The target is U6 snRNA-associated Sm-like protein LSm5: MSSTILPLELIDRCIGSRIWVIMKTGREFTGKLLGFDDYVNMVLEDVTEFETTAEGQKVTNLKQTLLNGNQICMLVPGGNGPDP

The starting binder is a nanobody, numbered sequentially along its chain: ELQLVESGGGLVQAGGSLTVSCAASGFTFSTYLMGWSRQAPGKERELVAGILSDGGADYADTVKGRFTISRDNAKNTLYLQMNSLKPEDTAMYYCARMVLNVRERSWQPMYWGQGTQVTVSG

Structure prediction before any mutation:
Amino acid sequence: MSSTILPLELIDRCIGSRIWVIMKTGREFTGKLLGFDDYVNMVLEDVTEFETTAEGQKVTNLKQTLLNGNQICMLVPGGNGPDP
Amino acid sequence: ELQLVESGGGLVQAGGSLTVSCAASGFTFSTYLMGWSRQAPGKERELVAGILSDGGADYADTVKGRFTISRDNAKNTLYLQMNSLKPEDTAMYYCARMVLNVRERSWQPMYWGQGTQVTVSG
Repeated sequence: MSSTILPLELIDRCIGSRIWVIMKTGREFTGKLLGFDDYVNMVLEDVTEFETTAEGQKVTNLKQTLLNGNQICMLVPGGNGPDP
Repeated sequence: ELQLVESGGGLVQAGGSLTVSCAASGFTFSTYLMGWSRQAPGKERELVAGILSDGGADYADTVKGRFTISRDNAKNTLYLQMNSLKPEDTAMYYCARMVLNVRERSWQPMYWGQGTQVTVSG
């Protein structure tokens, strides 16, 4: 690995900003990152949840959610969610 | 549609300089992590540099001090200024929209363009 950028330092810079989170299950979330811990457990505000089903994409809005860090696969700081 | 189009590659003598650029469209460029990767013939693609939406940047050890990544969010353009070029910098250079891979604790390209060839002779 020739890059040494640490993800936690980058995530810390995103506190107060929107982030797109992709879970191991394929569920995806966008929201304002309020905070996170060393295990990448995160609290998001003004959340949109995206779930792919057999009938298509289901979209649910939440005021706040807690995401368990061990279920997170990818983070997209500044991301707006899956393409329409 | 999401597009990343690299340009500015070419043939350069060792010790020379070159800037490559990337025009982005089809997404909100100003908010995304962006980066440059490269692939030399017969080698695996490697991350060269990454840049945050606010301009904070980091570099692979092999290019630190010689390469500078920058972005112009108003023009949706990503740049890589390459100085003190060496023959081992010869590669196809790819502009990429980046994600953070939590498991690997690394920057990961998720979308990339067709690349621009940089060849360093001598």

All structures and binding effects described here are computational predictions, and none was measured in an experiment.

What happens when the binder changes from D to Y at position 58, in CDR2? The modelled interaction gets stronger, and this mutant becomes the parent sequence. The aspartate lay against target I5, whereas the tyrosine meets target L10, and binder V102 picks up a contact with target I72. An aromatic ring probably suits these nonpolar neighbours better than a charge does.

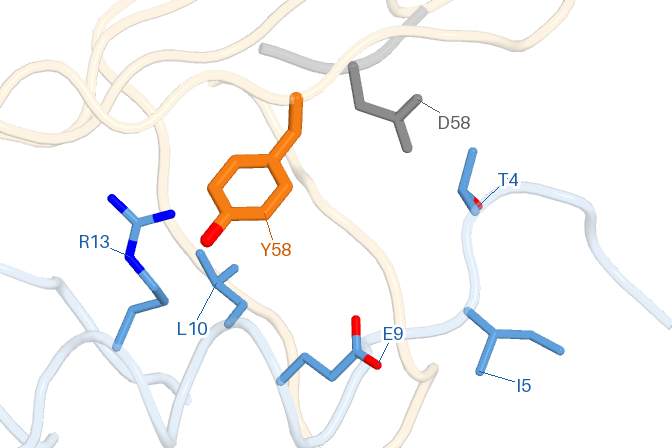
D to Y at position 58, with the old side chain gray, the new one orange and target residues, including I5, L10 and R13, blue. Throughout, dashed lines are the polar contacts of just the one model drawn; the text follows the consensus of the predictions, so the two can differ.

How does R to V at position 105, in CDR3, fare? It weakens the modelled interaction, so R105 stays. The arginine has no stable partner in this parent sequence, while valine rests against target P7. The contacts alone do not explain the loss.

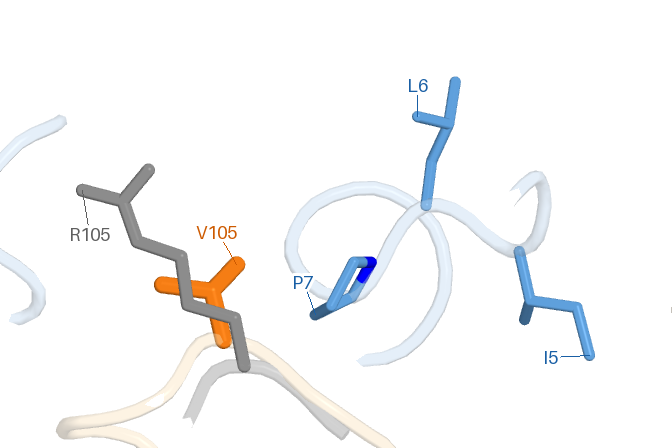
R to V at position 105, beside target I5, L6 and P7.

What about L to N at position 100, also in CDR3? The modelled interaction becomes far weaker. Leucine nestles against target L10 and L75, and its backbone hydrogen-bonds to that of L75, in a target strand. The mutant cannot be placed reliably on the target, plausibly because a polar amide is costly to bury among leucines.

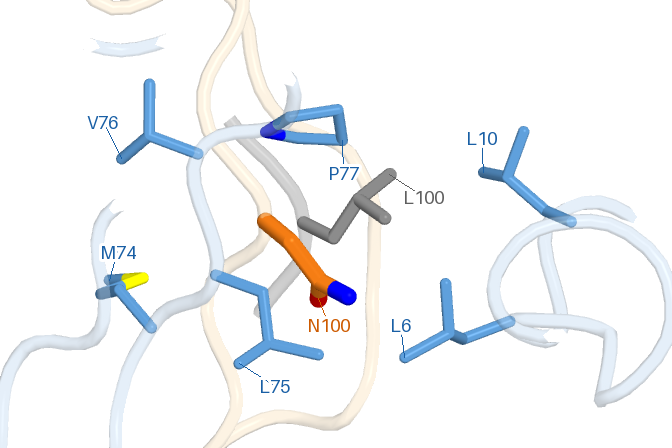
L to N at position 100, overlaid on the parent's pose, near target L10, L75 and P77.

In CDR1, what does Y to W at position 32 do? This substitution leaves the modelled interaction much weaker. Tyrosine lies against target V76 and G79 and hydrogen-bonds to the backbone of target N80. No trustworthy bound structure emerges with tryptophan, whose larger ring and lack of a hydroxyl may prevent the same fit.

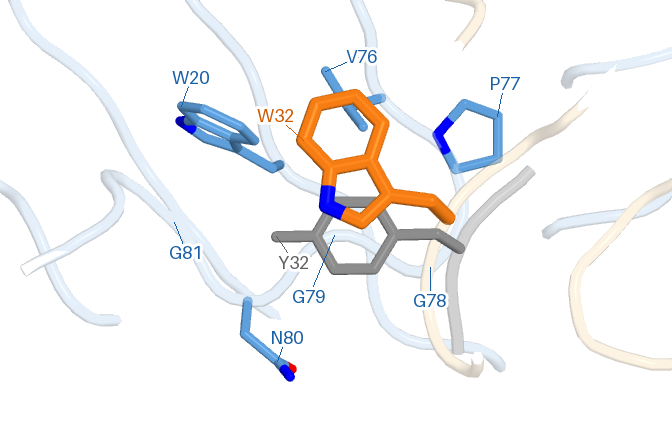
Y to W at position 32, among target W20, V76, G79 and N80.

Does S to M at position 106, in CDR3, make a difference? The modelled interaction is about the same, and serine is kept. Neither side chain touches the target consistently, so the added nonpolar length appears to go unused.

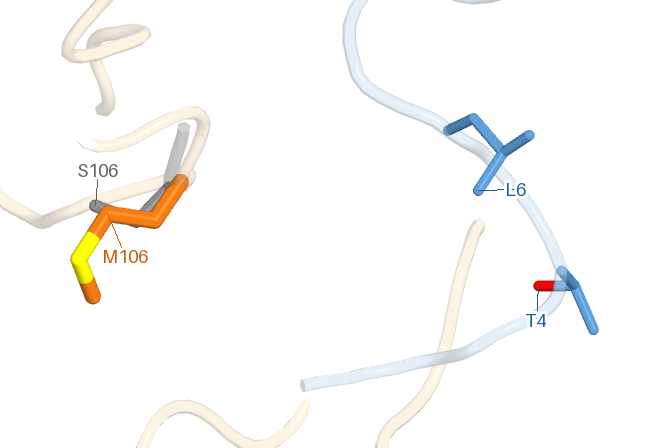
S to M at position 106, with target T4 and L6.

What follows from T to M at position 31, in CDR1? The result is a far weaker modelled interaction. Threonine sits against G78, in a target loop, and hydrogen-bonds to its backbone. The mutant's placement is uncertain, but a long side chain without a hydroxyl seems poorly suited to so close an approach.

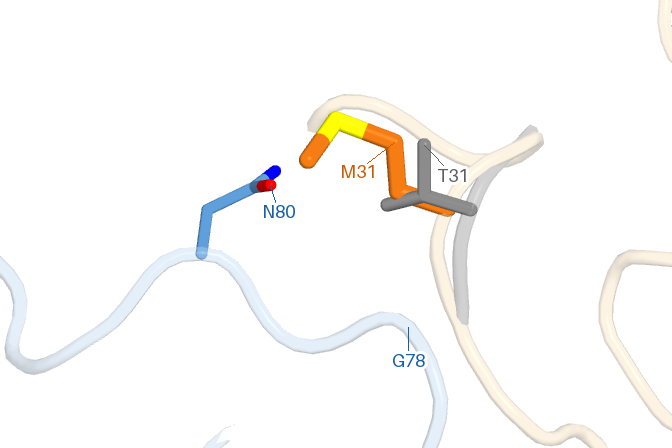
T to M at position 31, overlaid on the parent's pose, near target G78 and N80.

And T to D at position 31? The modelled interaction again weakens greatly, and T31 stays. There is no dependable structure to show what replaces threonine's contacts with target G78. Aspartate is short and polar, but it cannot ordinarily donate a side-chain hydrogen bond, and its charge may be unwelcome beside backbone carbonyls.

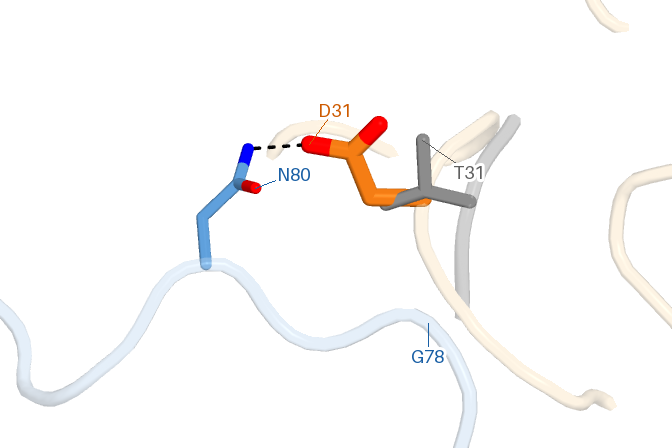
T to D at position 31, with target G78 and N80.

What is the effect of V to G at position 99, in CDR3? It strengthens the modelled interaction, and G99 joins Y58 in the parent sequence. Valine leaned on target V76, whereas glycine only grazes target M74 and L75. Elsewhere, binder Q108 and M110 settle against target M74 and binder W107 hydrogen-bonds to the backbone of target I5, although binder R103 leaves target K24. Removing the side chain may give the rest of CDR3 room to fit better.

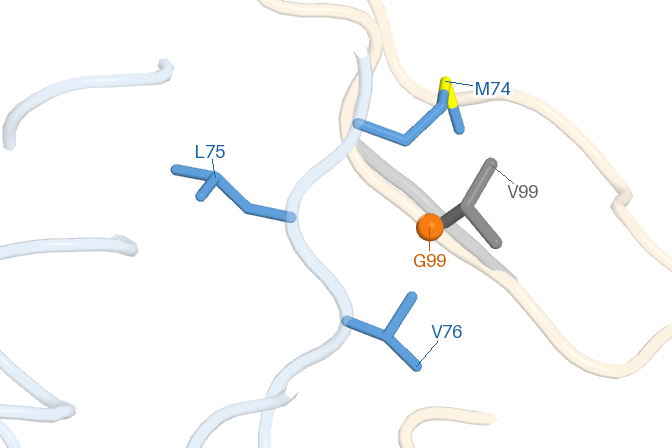
V to G at position 99, beside target M74, L75 and V76.

From there, how does G to K at position 99 turn out? The modelled interaction gets weaker, so glycine remains. Lysine reaches target M74, and other contacts appear, including a backbone hydrogen bond between binder L33 and target P77. However, binder Q108 loses target M74, binder Y32 loses target W20, and binder W107 loses its bond to target I5. As with valine, a side chain here seems to get in its neighbours' way.

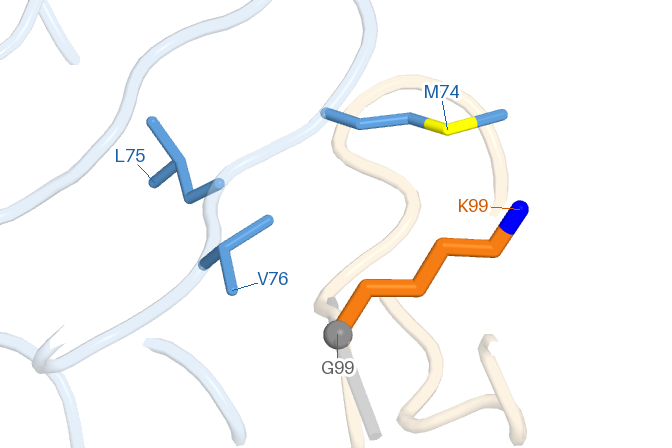
G to K at position 99, beside target M74, L75 and V76.

What does T to Q at position 31 bring? A large weakening of the modelled interaction follows. Glutamine still touches target G78 but hydrogen-bonds to target N80 instead of the G78 backbone, and binder Y32 loses its bond to the N80 backbone. The longer side chain probably disturbs how both binder residues meet this loop.

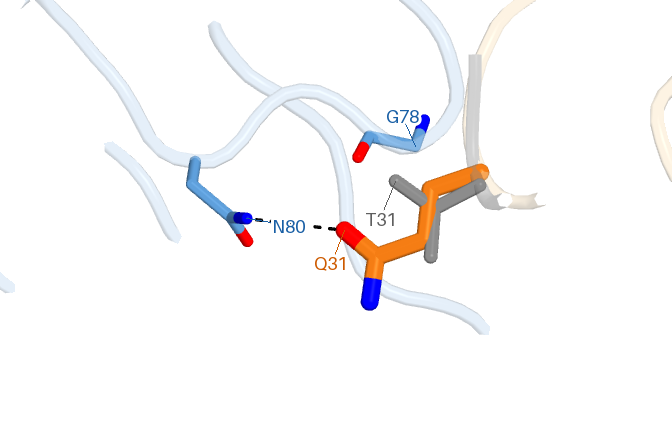
T to Q at position 31, with target G78 and N80.

Next door, how does Y to H at position 32 compare? This mutant's modelled interaction is far weaker. In the parent sequence, tyrosine spans target W20, V76 and G79 while bonding to the N80 backbone. Histidine yields no reliable bound arrangement, perhaps because its smaller, more polar ring cannot cover that surface and reach the same partner.

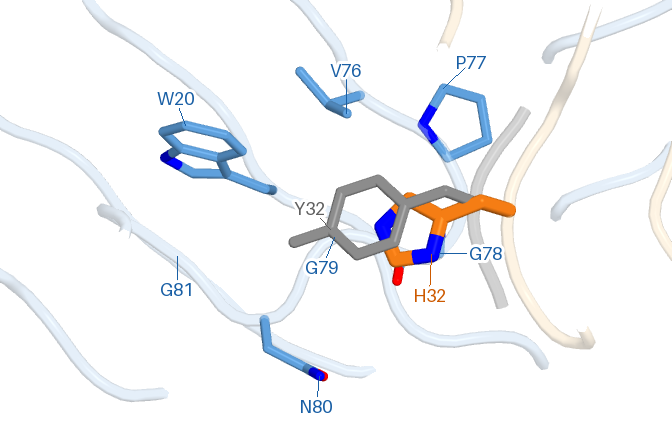
Y to H at position 32, among target W20, V76, G79 and N80.

What if the substitution is Y to S at position 32? The modelled interaction weakens sharply, and Y32 is retained. Serine merely brushes target P77. Binder T31 loses its hold on target G78, and binder R97 trades its salt bridge with target D83 for a hydrogen bond to the G78 backbone. Together, the mutants at this position suggest that tyrosine's particular shape and hydroxyl help organize the surrounding contacts.

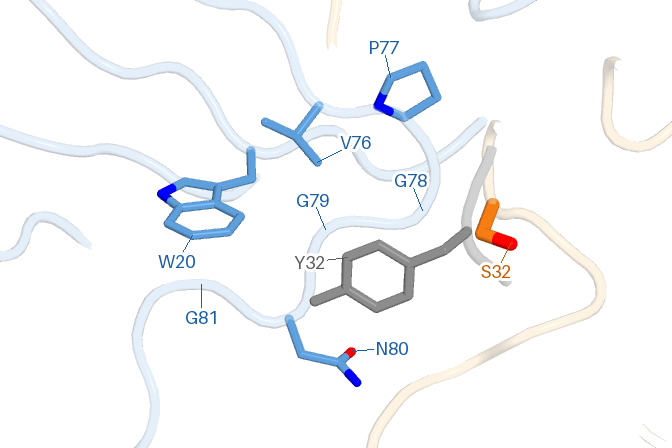
Y to S at position 32, among target W20, V76, P77 and G78.

Back in CDR3, what comes of L to F at position 100? The modelled interaction grows stronger, and F100 is carried into the parent sequence. Phenylalanine keeps leucine's contacts with target I11 and L75, including the backbone hydrogen bond, and meets target L8 in place of P7 and L10. Binder framework residue L47 now touches target I5 and L6, and binder Y58 shifts from target I5 to L6, while binder L52 loses target R13 and binder W107 its bond to target I5. The larger ring may better fill the nonpolar space between the target's helix and strand.

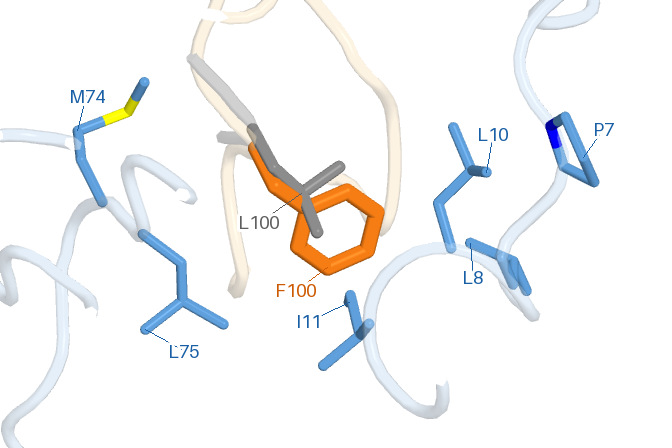
L to F at position 100, surrounded by target L8, L10, I11 and L75.

How does the binder respond to R to G at position 97, in CDR3? Its modelled interaction becomes much weaker, so R97 stays. Arginine forms a salt bridge with target D83, and glycine makes no lasting contact. Binder M98 gains target L6, but binder Y32, R105 and Q108 lose target W20, D38 and M74, respectively. The charge pair may help seat the wider interface.

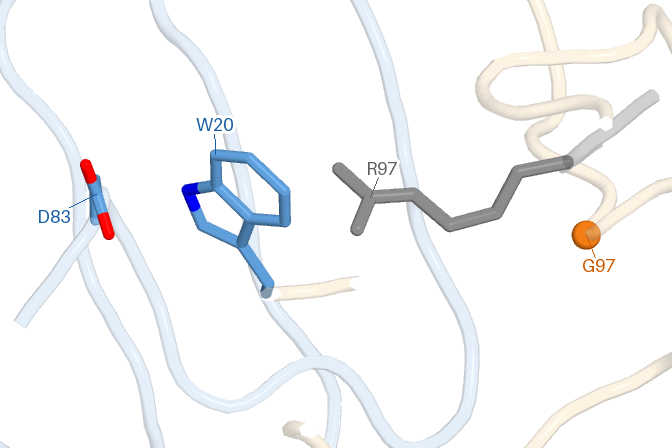
R to G at position 97, with target W20 and D83.

Where does F to I at position 100 lead? To a weaker modelled interaction, which leaves F100 in place. Isoleucine preserves the backbone bond to target L75 but rests on target P7, L10 and P77 rather than L8 and I11. Binder W107 regains target I5, while binder L47 and Y58 lose target L6. Nonpolar character alone apparently cannot match the reach of the aromatic ring.

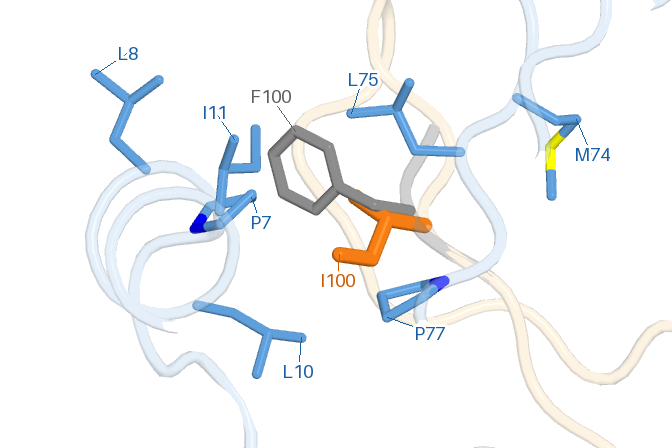
F to I at position 100, surrounded by target P7, L8, L10, I11, L75 and P77.

What about G to L at position 26, in CDR1? The modelled interaction is essentially unchanged, and the parent sequence keeps glycine. Either residue only skims target P84, suggesting a position at the rim of the interface. Binder R105 loses its hydrogen bond to the backbone of target D38 at no evident cost.

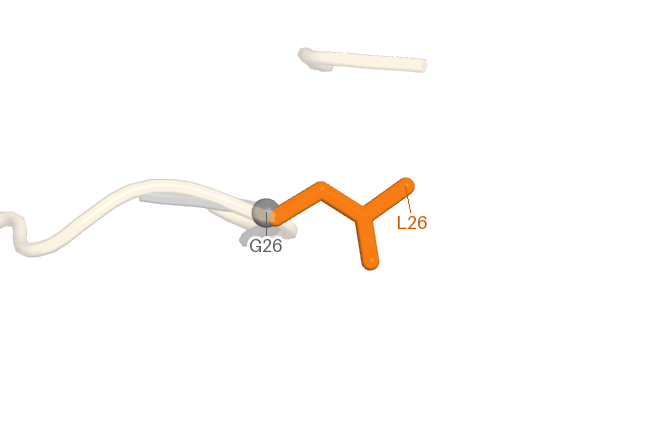
G to L at position 26, with no target residue near enough to be drawn.

How does T to N at position 31 fare? The modelled interaction gets weaker, and threonine stays. Like threonine in this parent sequence, asparagine touches target G78 and hydrogen-bonds to its backbone and to target N80. Yet binder Y58 loses a hydrogen bond to target R13, and binder Q108 loses target M74. Preserved local bonding may be why the loss is milder than with M, D or Q, though it leaves the distant changes unexplained.

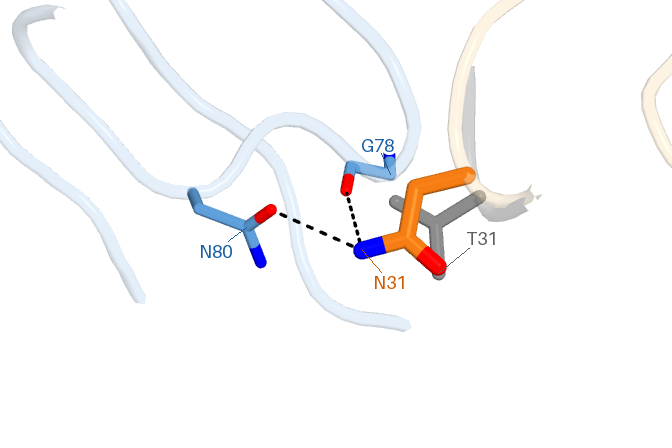
T to N at position 31, with target G78 and N80.

The best design of the series combines D to Y at position 58, V to G at position 99 and L to F at position 100, and its modelled interaction is far stronger than that of the starting binder. Its sequence is: ELQLVESGGGLVQAGGSLTVSCAASGFTFSTYLMGWSRQAPGKERELVAGILSDGGAYYADTVKGRFTISRDNAKNTLYLQMNSLKPEDTAMYYCARMGFNVRERSWQPMYWGQGTQVTVSG

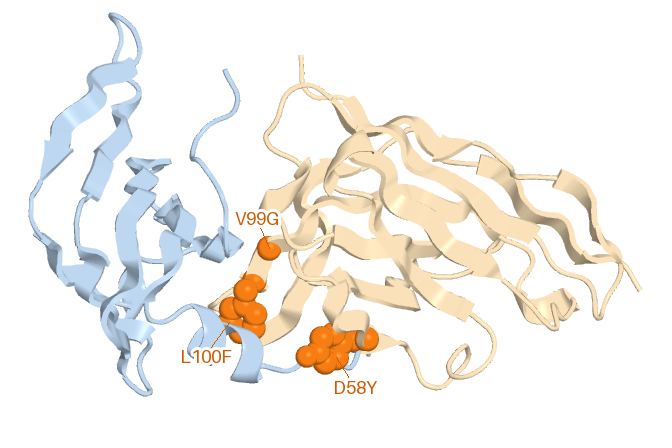
The whole final complex, with the target pale blue, the binder pale orange and the side chains that differ from the start as orange spheres.

Against LSm5, the predictions favor a binder that covers the nonpolar patch around target L6 to I11 and L75 with aromatic side chains: phenylalanine at 100 and tyrosine at 58, alongside W107, which was not varied. Binder positions 100 and 102 pair their backbones with the target strand at L75 and C73, and glycine at 99 seems to leave room for CDR3 to settle onto target M74. Along the target loop from G78 to D83, the predictions favor a small, neutral hydrogen-bonding threonine at binder position 31, tyrosine at 32 and a salt-bridging arginine at 97.

They disfavor a polar amide or isoleucine at 100, valine or lysine at 99, valine at 105, and every replacement tried at 31, 32 and 97. Added nonpolar bulk at 26 or 106, where the target is nearly out of reach, brings no predicted benefit.